# Shaping a minibinder against the MIF4G domain of nonsense-mediated mRNA decay protein 2

A tyrosine on a target loop meets two of the starting binder's helices, offering a ring for packing and a hydroxyl for hydrogen bonding. It belongs to the MIF4G domain of nonsense-mediated mRNA decay protein 2 from Schizosaccharomyces pombe. All structures and binding outcomes here are computed predictions, with no measurements behind them.

Target sequence: DNFLLKLPSMVSLELTNEMALEFYDLNTKASRNRLIKALCTIPRTSSFLVPYYVRLARILSQLSSEFSTSLVDHARHSFKRMIHRKAKHEYDTRLLIVRYISELTKFQLMPFHMVFECYKLCINEFTPFDLEVLALLLESCGRFLLRYPETKLQMQSFLEAIQKKKLASALASQDQLVLENALHFVNPP

Starting 86-residue minibinder: SAKKLDLSEEEVEEIVSLFEMAANTQKDVLAAESDDVRIEIGGEGPYTPEEAEEKARELEAEGRKRALSANPPKQREAFRRVMSFL

This is the structural model for those sequences.
Amino acid sequence: DNFLLKLPSMVSLELTNEMALEFYDLNTKASRNRLIKALCTIPRTSSFLVPYYVRLARILSQLSSEFSTSLVDHARHSFKRMIHRKAKHEYDTRLLIVRYISELTKFQLMPFHMVFECYKLCINEFTPFDLEVLALLLESCGRFLLRYPETKLQMQSFLEAIQKKKLASALASQDQLVLENALHFVNPP
Amino acid sequence: SAKKLDLSEEEVEEIVSLFEMAANTQKDVLAAESDDVRIEIGGEGPYTPEEAEEKARELEAEGRKRALSANPPKQREAFRRVMSFL
Repeated sequence: DNFLLKLPSMVSLELTNEMALEFYDLNTKASRNRLIKALCTIPRTSSFLVPYYVRLARILSQLSSEFSTSLVDHARHSFKRMIHRKAKHEYDTRLLIVRYISELTKFQLMPFHMVFECYKLCINEFTPFDLEVLALLLESCGRFLLRYPETKLQMQSFLEAIQKKKLASALASQDQLVLENALHFVNPP
Repeated sequence: SAKKLDLSEEEVEEIVSLFEMAANTQKDVLAAESDDVRIEIGGEGPYTPEEAEEKARELEAEGRKRALSANPPKQREAFRRVMSFL
């Protein structure tokens, strides 16, 4: 309990490492379940915590894969639900979910095929809601995916598909600008 | 005893070395500007960035396997040392 109370204050690399080592001495099935639940329940106004929570999961996954797999499952489920519901008034929630996806991607905890499934979901219907989420994904982890050897070719293919669909779609000016800005951010001319 | 301490340090150092090599290789992979770049890993190579990425994953997996097989004091010390590379 005292360990979990410190999570909202874990805002440095050094403190994250110290807490990981402290958890090693506390490691039981019950404590792992409680920590995993806490890692998945960041308030939507505190998305700055996500990189440190994901780093903690990265470190602890060396001992038990359930930290990374549980966070990945949580993020993936949350993302799919968000895309299907398309709730326009929950911007902070969209930022939080995309931040989870992007950090899990950059820490290489999320299998890359699942990351690309998130992109595919946005491309599929290509609604204004989907374009906002797609832009967030591109701006958060698009450059990583374009640079990393394993994902480079598939990411290039996705960028081409996005550009083609943009040109083939009669997007409103606002939607076209949002998508164009994100594409330029990922792959500046 | 000295013998016990020597064996503990050597095993932990081998684990840390595997994680360190994996981390340094990942840095080299991300820094590579083209597929023509060649990467040396622990005096071996040259490797393409794609080959180096695969070797980095193998090194980390071997390090984790050894760490999980170590006795609890060695496992804890290896964990403490390697987290900076993660």

Each candidate is made from, and compared with, the best design so far.

## F19Y

Q: If F19Y goes into the binder, is the complex more or less stable?

A: More stable, by prediction. Phe19, on binder helix 1, only grazes the target's Gln62. Tyrosine packs against it and adds a hydrogen bond, suggesting that the hydroxyl suits this polar amide. F19Y is carried forward.

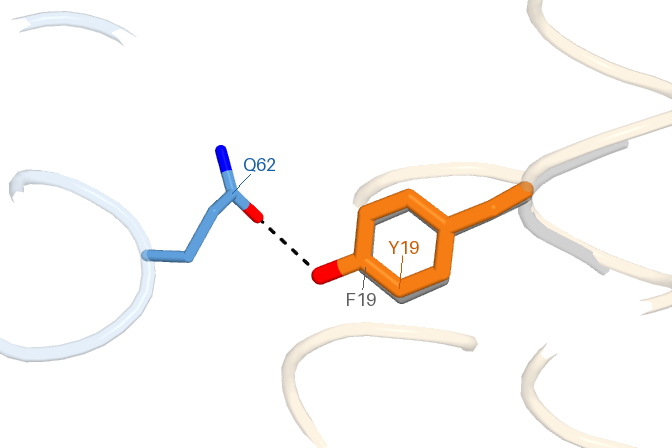
F19Y beside target Gln62, with the old side chain gray, the new one orange and the target blue. Here and below, any dashes link polar atoms that lie close in one sampled model; the text follows the consensus of the predictions, so the two can differ.

## Y19N

Q: Is Y19N likely to compromise the binder's hold?

A: Yes, the predicted hold is far weaker. Asparagine loses both the packing and the hydrogen bond to target Gln62. Although polar, it probably lacks the reach. Tyr19 stays.

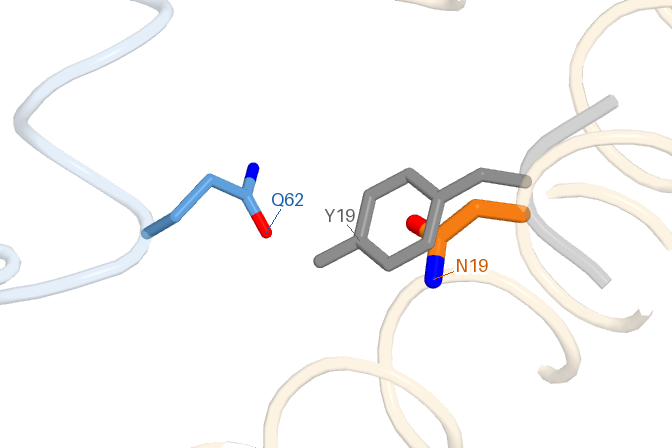
Y19N beside target Gln62.

## F79M

Q: What does F79M do to affinity?

A: It leaves predicted affinity about unchanged. On binder helix 3, Phe79 rests against target Ala20, Leu21, Tyr24, Ile59 and Leu63. Methionine gives up Ala20 and Leu63 but reaches Gln62, so this largely hydrophobic patch apparently accepts a flexible nonpolar chain too. Phe79 stays.

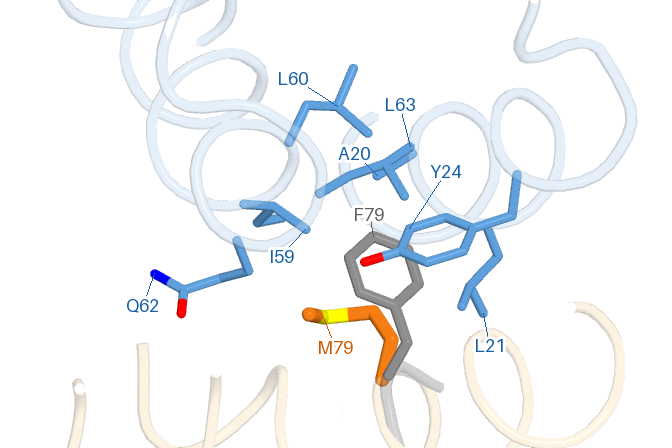
F79M among target Ala20, Leu21, Tyr24, Ile59, Gln62 and Leu63.

## P49Y

Q: With P49Y, is the complex more or less stable?

A: About equally stable in the model. On binder helix 2, tyrosine packs against target Pro149, which proline only brushes. Binder Asp35 meanwhile loses its salt bridge to target Lys152, so gains and losses may cancel. Pro49 stays.

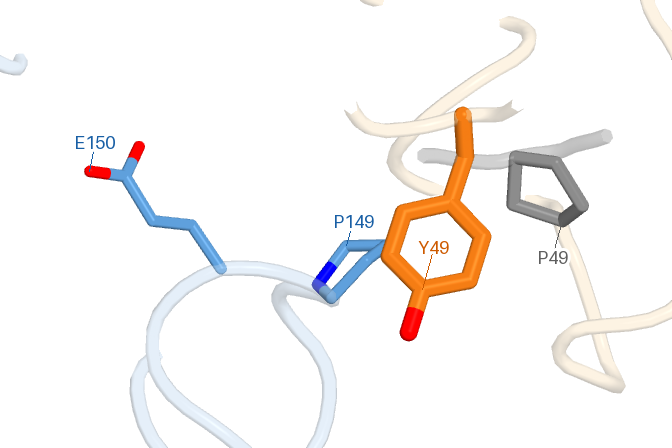
P49Y beside target Pro149 and Glu150.

## P72I and R80F

Q: Would P72I with R80F compromise the hold?

A: Yes, severely, according to the prediction. On binder helix 3, Pro72 skims target Tyr24 and Arg80 lies against target Leu21. This candidate cannot be placed reliably, so contacts cannot explain the loss, and neither replacement can be singled out. Both are dropped.

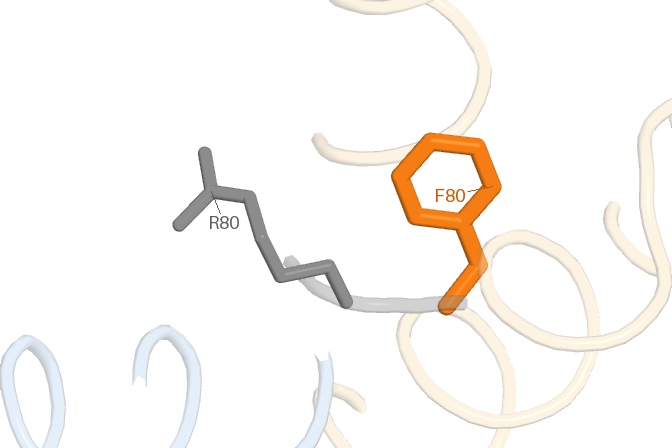
R80F, with the old binder laid onto the new pose.

## A31W

Q: How does A31W affect affinity?

A: It lowers predicted affinity sharply. Ala31, on binder helix 1, just reaches target Arg147. With tryptophan, no dependable binding arrangement emerges; the large ring may lack room there. Ala31 stays.

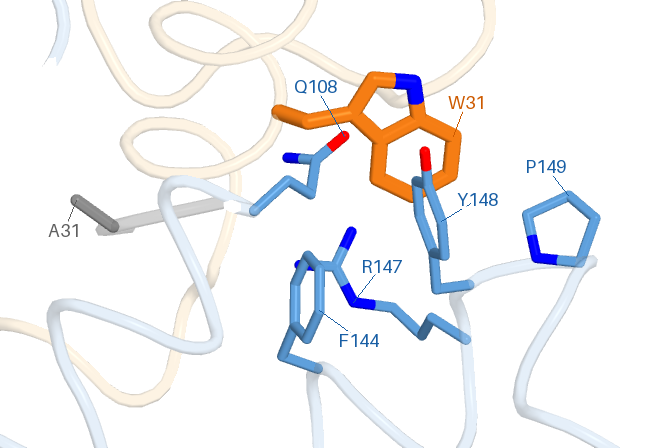
A31W near target Gln108, Phe144, Arg147, Tyr148 and Pro149, with the old binder overlaid on the new pose.

## Q26N

Q: Does Q26N make the complex more or less stable?

A: Its computed stability is about the same. Gln26, on binder helix 1, hydrogen-bonds to target Gln108 and Tyr148 and packs against the latter. The shorter asparagine hardly reaches either, and the contacts do not explain why this costs so little. Gln26 stays.

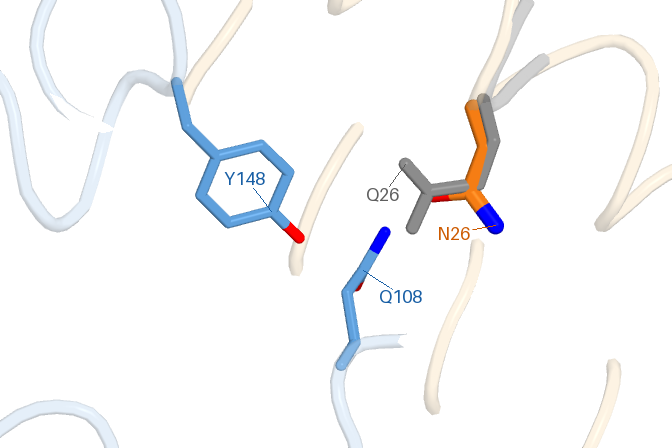
Q26N beside target Gln108 and Tyr148.

## R76N

Q: Is R76N likely to loosen the hold?

A: Yes, the modelled hold is much weaker. Arg76, on binder helix 3, lies along target Leu21 and Tyr24 and forms a salt bridge with Asp25. Asparagine has neither that length nor that charge, which may be why this candidate's placement is uncertain. Arg76 stays.

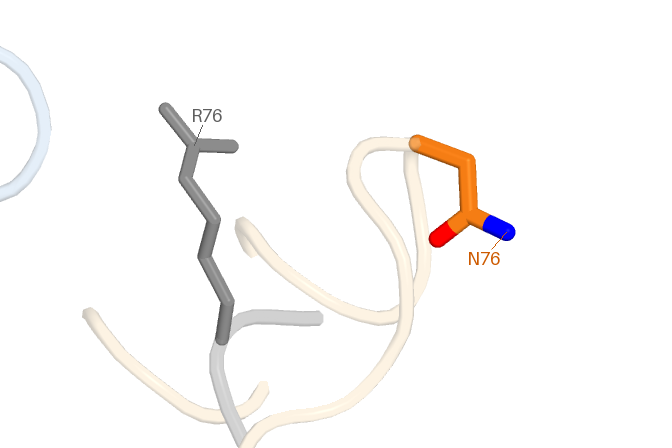
R76N, with the old binder superimposed on the new pose.

## D35Q and R64A

Q: What do D35Q and R64A together do to affinity?

A: They lower predicted affinity. In a binder loop, Gln35 trades aspartate's salt bridge with target Lys152 for a hydrogen bond to the backbone of target Pro149. On helix 2, Ala64 loses arginine's hydrogen bonds to the target backbone at Ser61 and Gln62, and most of its packing. Either loss could matter, and neither replacement is kept.

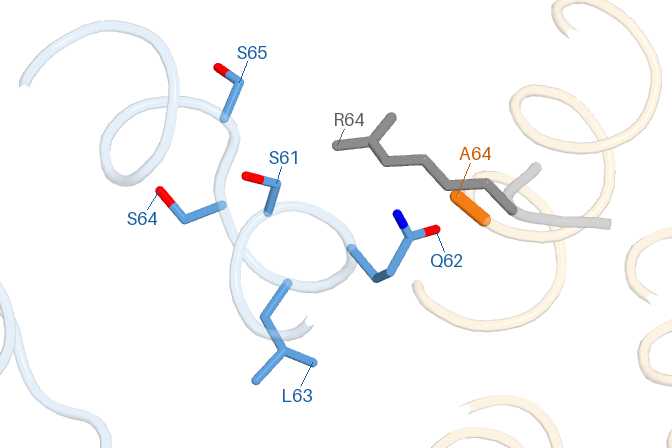
R64A beside target Ser61 through Ser65.

## A31Y

Q: If A31Y goes in, is the complex more or less stable?

A: Far less stable, by prediction. Like tryptophan, tyrosine replaces the small side chain near target Arg147 and leaves no trustworthy arrangement. Two such results suggest that binder position 31 tolerates bulky rings poorly. Ala31 stays.

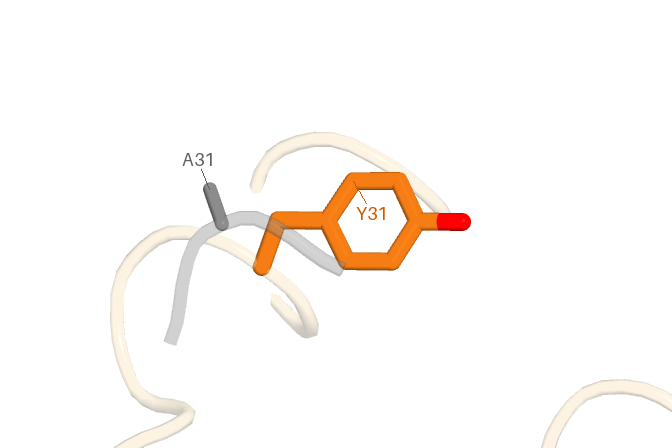
A31Y, with the old binder laid onto the new pose.

## E50L

Q: Would E50L compromise the hold?

A: Unlikely; the predicted hold tightens slightly. Glu50, on binder helix 2, only grazes target Pro149, whereas leucine packs against both Pro149 and Glu150. Nonpolar bulk plausibly suits a proline and an acidic neighbour better than another negative charge does. E50L is carried forward.

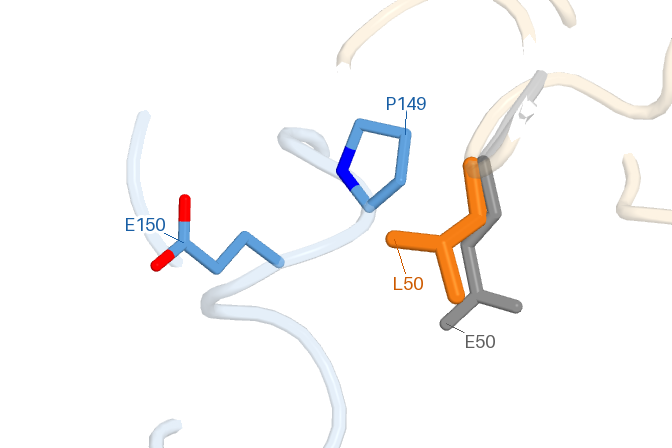
E50L beside target Pro149 and Glu150.

## R64T and P72F

Q: What happens to affinity with R64T and P72F?

A: Predicted affinity falls steeply. Binder Thr64 loses arginine's contacts with target Ser61 and Gln62, while the backbone of binder Phe72 hydrogen-bonds to target Tyr24. The binder shifts, and its Tyr19 leaves target Gln62. Either replacement could be responsible, and both are dropped.

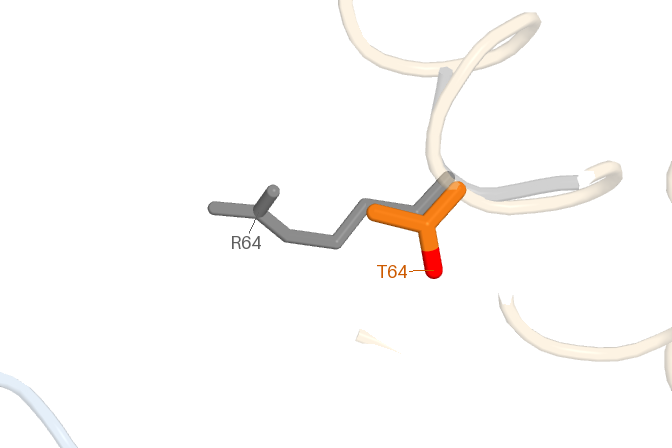
R64T, with the old binder overlaid on the new pose.

## V29I and A67L

Q: With V29I and A67L, is the complex more or less stable?

A: More stable in the model. On binder helix 1, Ile29 packs against target Tyr148 and Pro149, as valine does. On helix 2, Leu67 lightly touches target Gln62 and Leu63, where alanine makes no lasting contact, and binder Leu68 now packs against Leu63. Larger nonpolar side chains may fit more snugly, but the credit belongs to the pair. Both are carried forward.

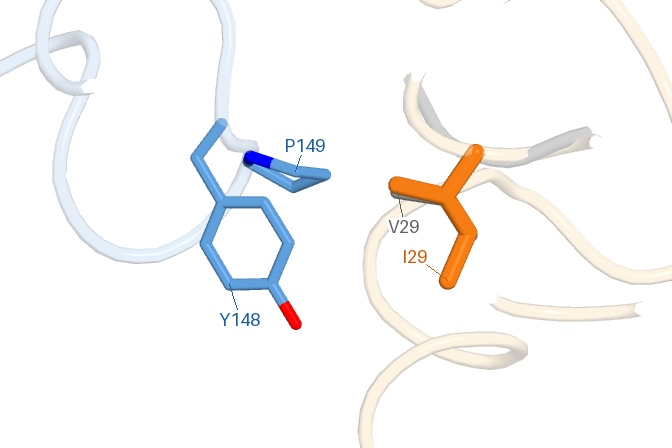
V29I beside target Tyr148 and Pro149.

## R64N and R80F

Q: Are R64N and R80F likely to compromise the hold?

A: Unlikely; the predicted hold stays about the same. Binder Asn64 gives up target Ser61 but hydrogen-bonds to both the backbone and side chain of Gln62. Binder Phe80 packs against target Leu21, as arginine does. This tolerance casts suspicion on P72I in the earlier pairing with R80F, without isolating it. Both arginines stay.

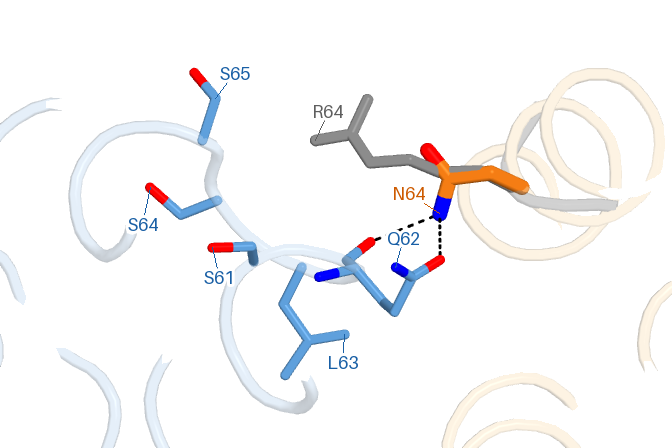
R64N beside target Ser61 through Ser65.

## E53A

Q: What does E53A do to affinity?

A: It leaves computed affinity about unchanged. On binder helix 2, alanine keeps glutamate's packing against target Tyr148 and Glu150. It loses a hydrogen bond to the Glu150 backbone but also removes a nearby like charge, perhaps an even trade. Glu53 stays.

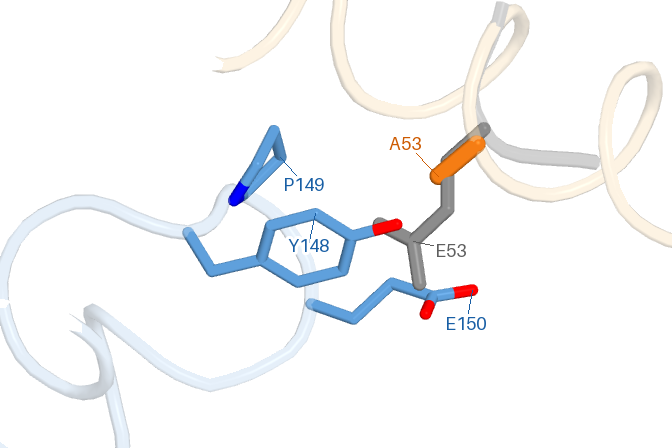
E53A beside target Tyr148, Pro149 and Glu150.

## F19Y, V29I, E50L and A67L together

The best design overall carries these four replacements and is predicted to bind far better than the start.

Its sequence: SAKKLDLSEEEVEEIVSLYEMAANTQKDILAAESDDVRIEIGGEGPYTPLEAEEKARELEAEGRKRLLSANPPKQREAFRRVMSFL

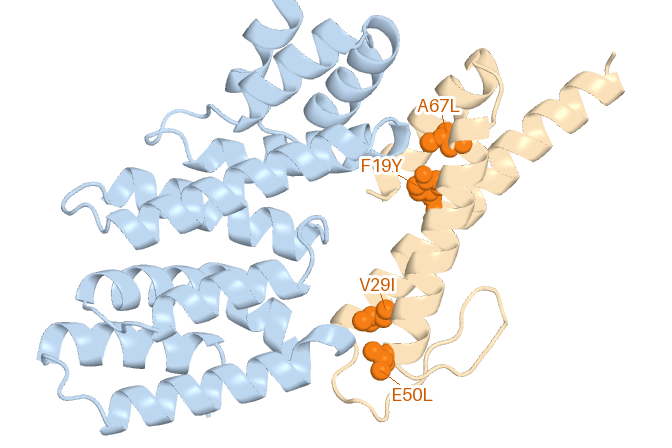
The final complex, with the target pale blue, the binder pale orange and side chains that differ from the start as orange spheres.

## What the target wants from a binder

Around the target's Tyr148 and Pro149, the predictions favor nonpolar packing from binder Ile29, Leu30 and Leu50. At target Gln62, they favor a long side chain that both packs and hydrogen-bonds, as binder Tyr19 does. A hydrogen-bond donor that reaches the target from position 64, arginine or asparagine, also appears useful, though the evidence there, as for Ile29 and Leu67, comes from paired replacements.

Along target Leu21, Tyr24 and Asp25, the predictions favor the binder's long, positively charged Arg76, with hydrophobic residues at 79 and 83 covering the adjoining patch. Binder positions 26, 49 and 53 tolerate the replacements tried. The predictions argue against bulky rings at 31, short side chains at 19 or 76, removing the charges at 35 and 64 together and, more tentatively, replacing Pro72.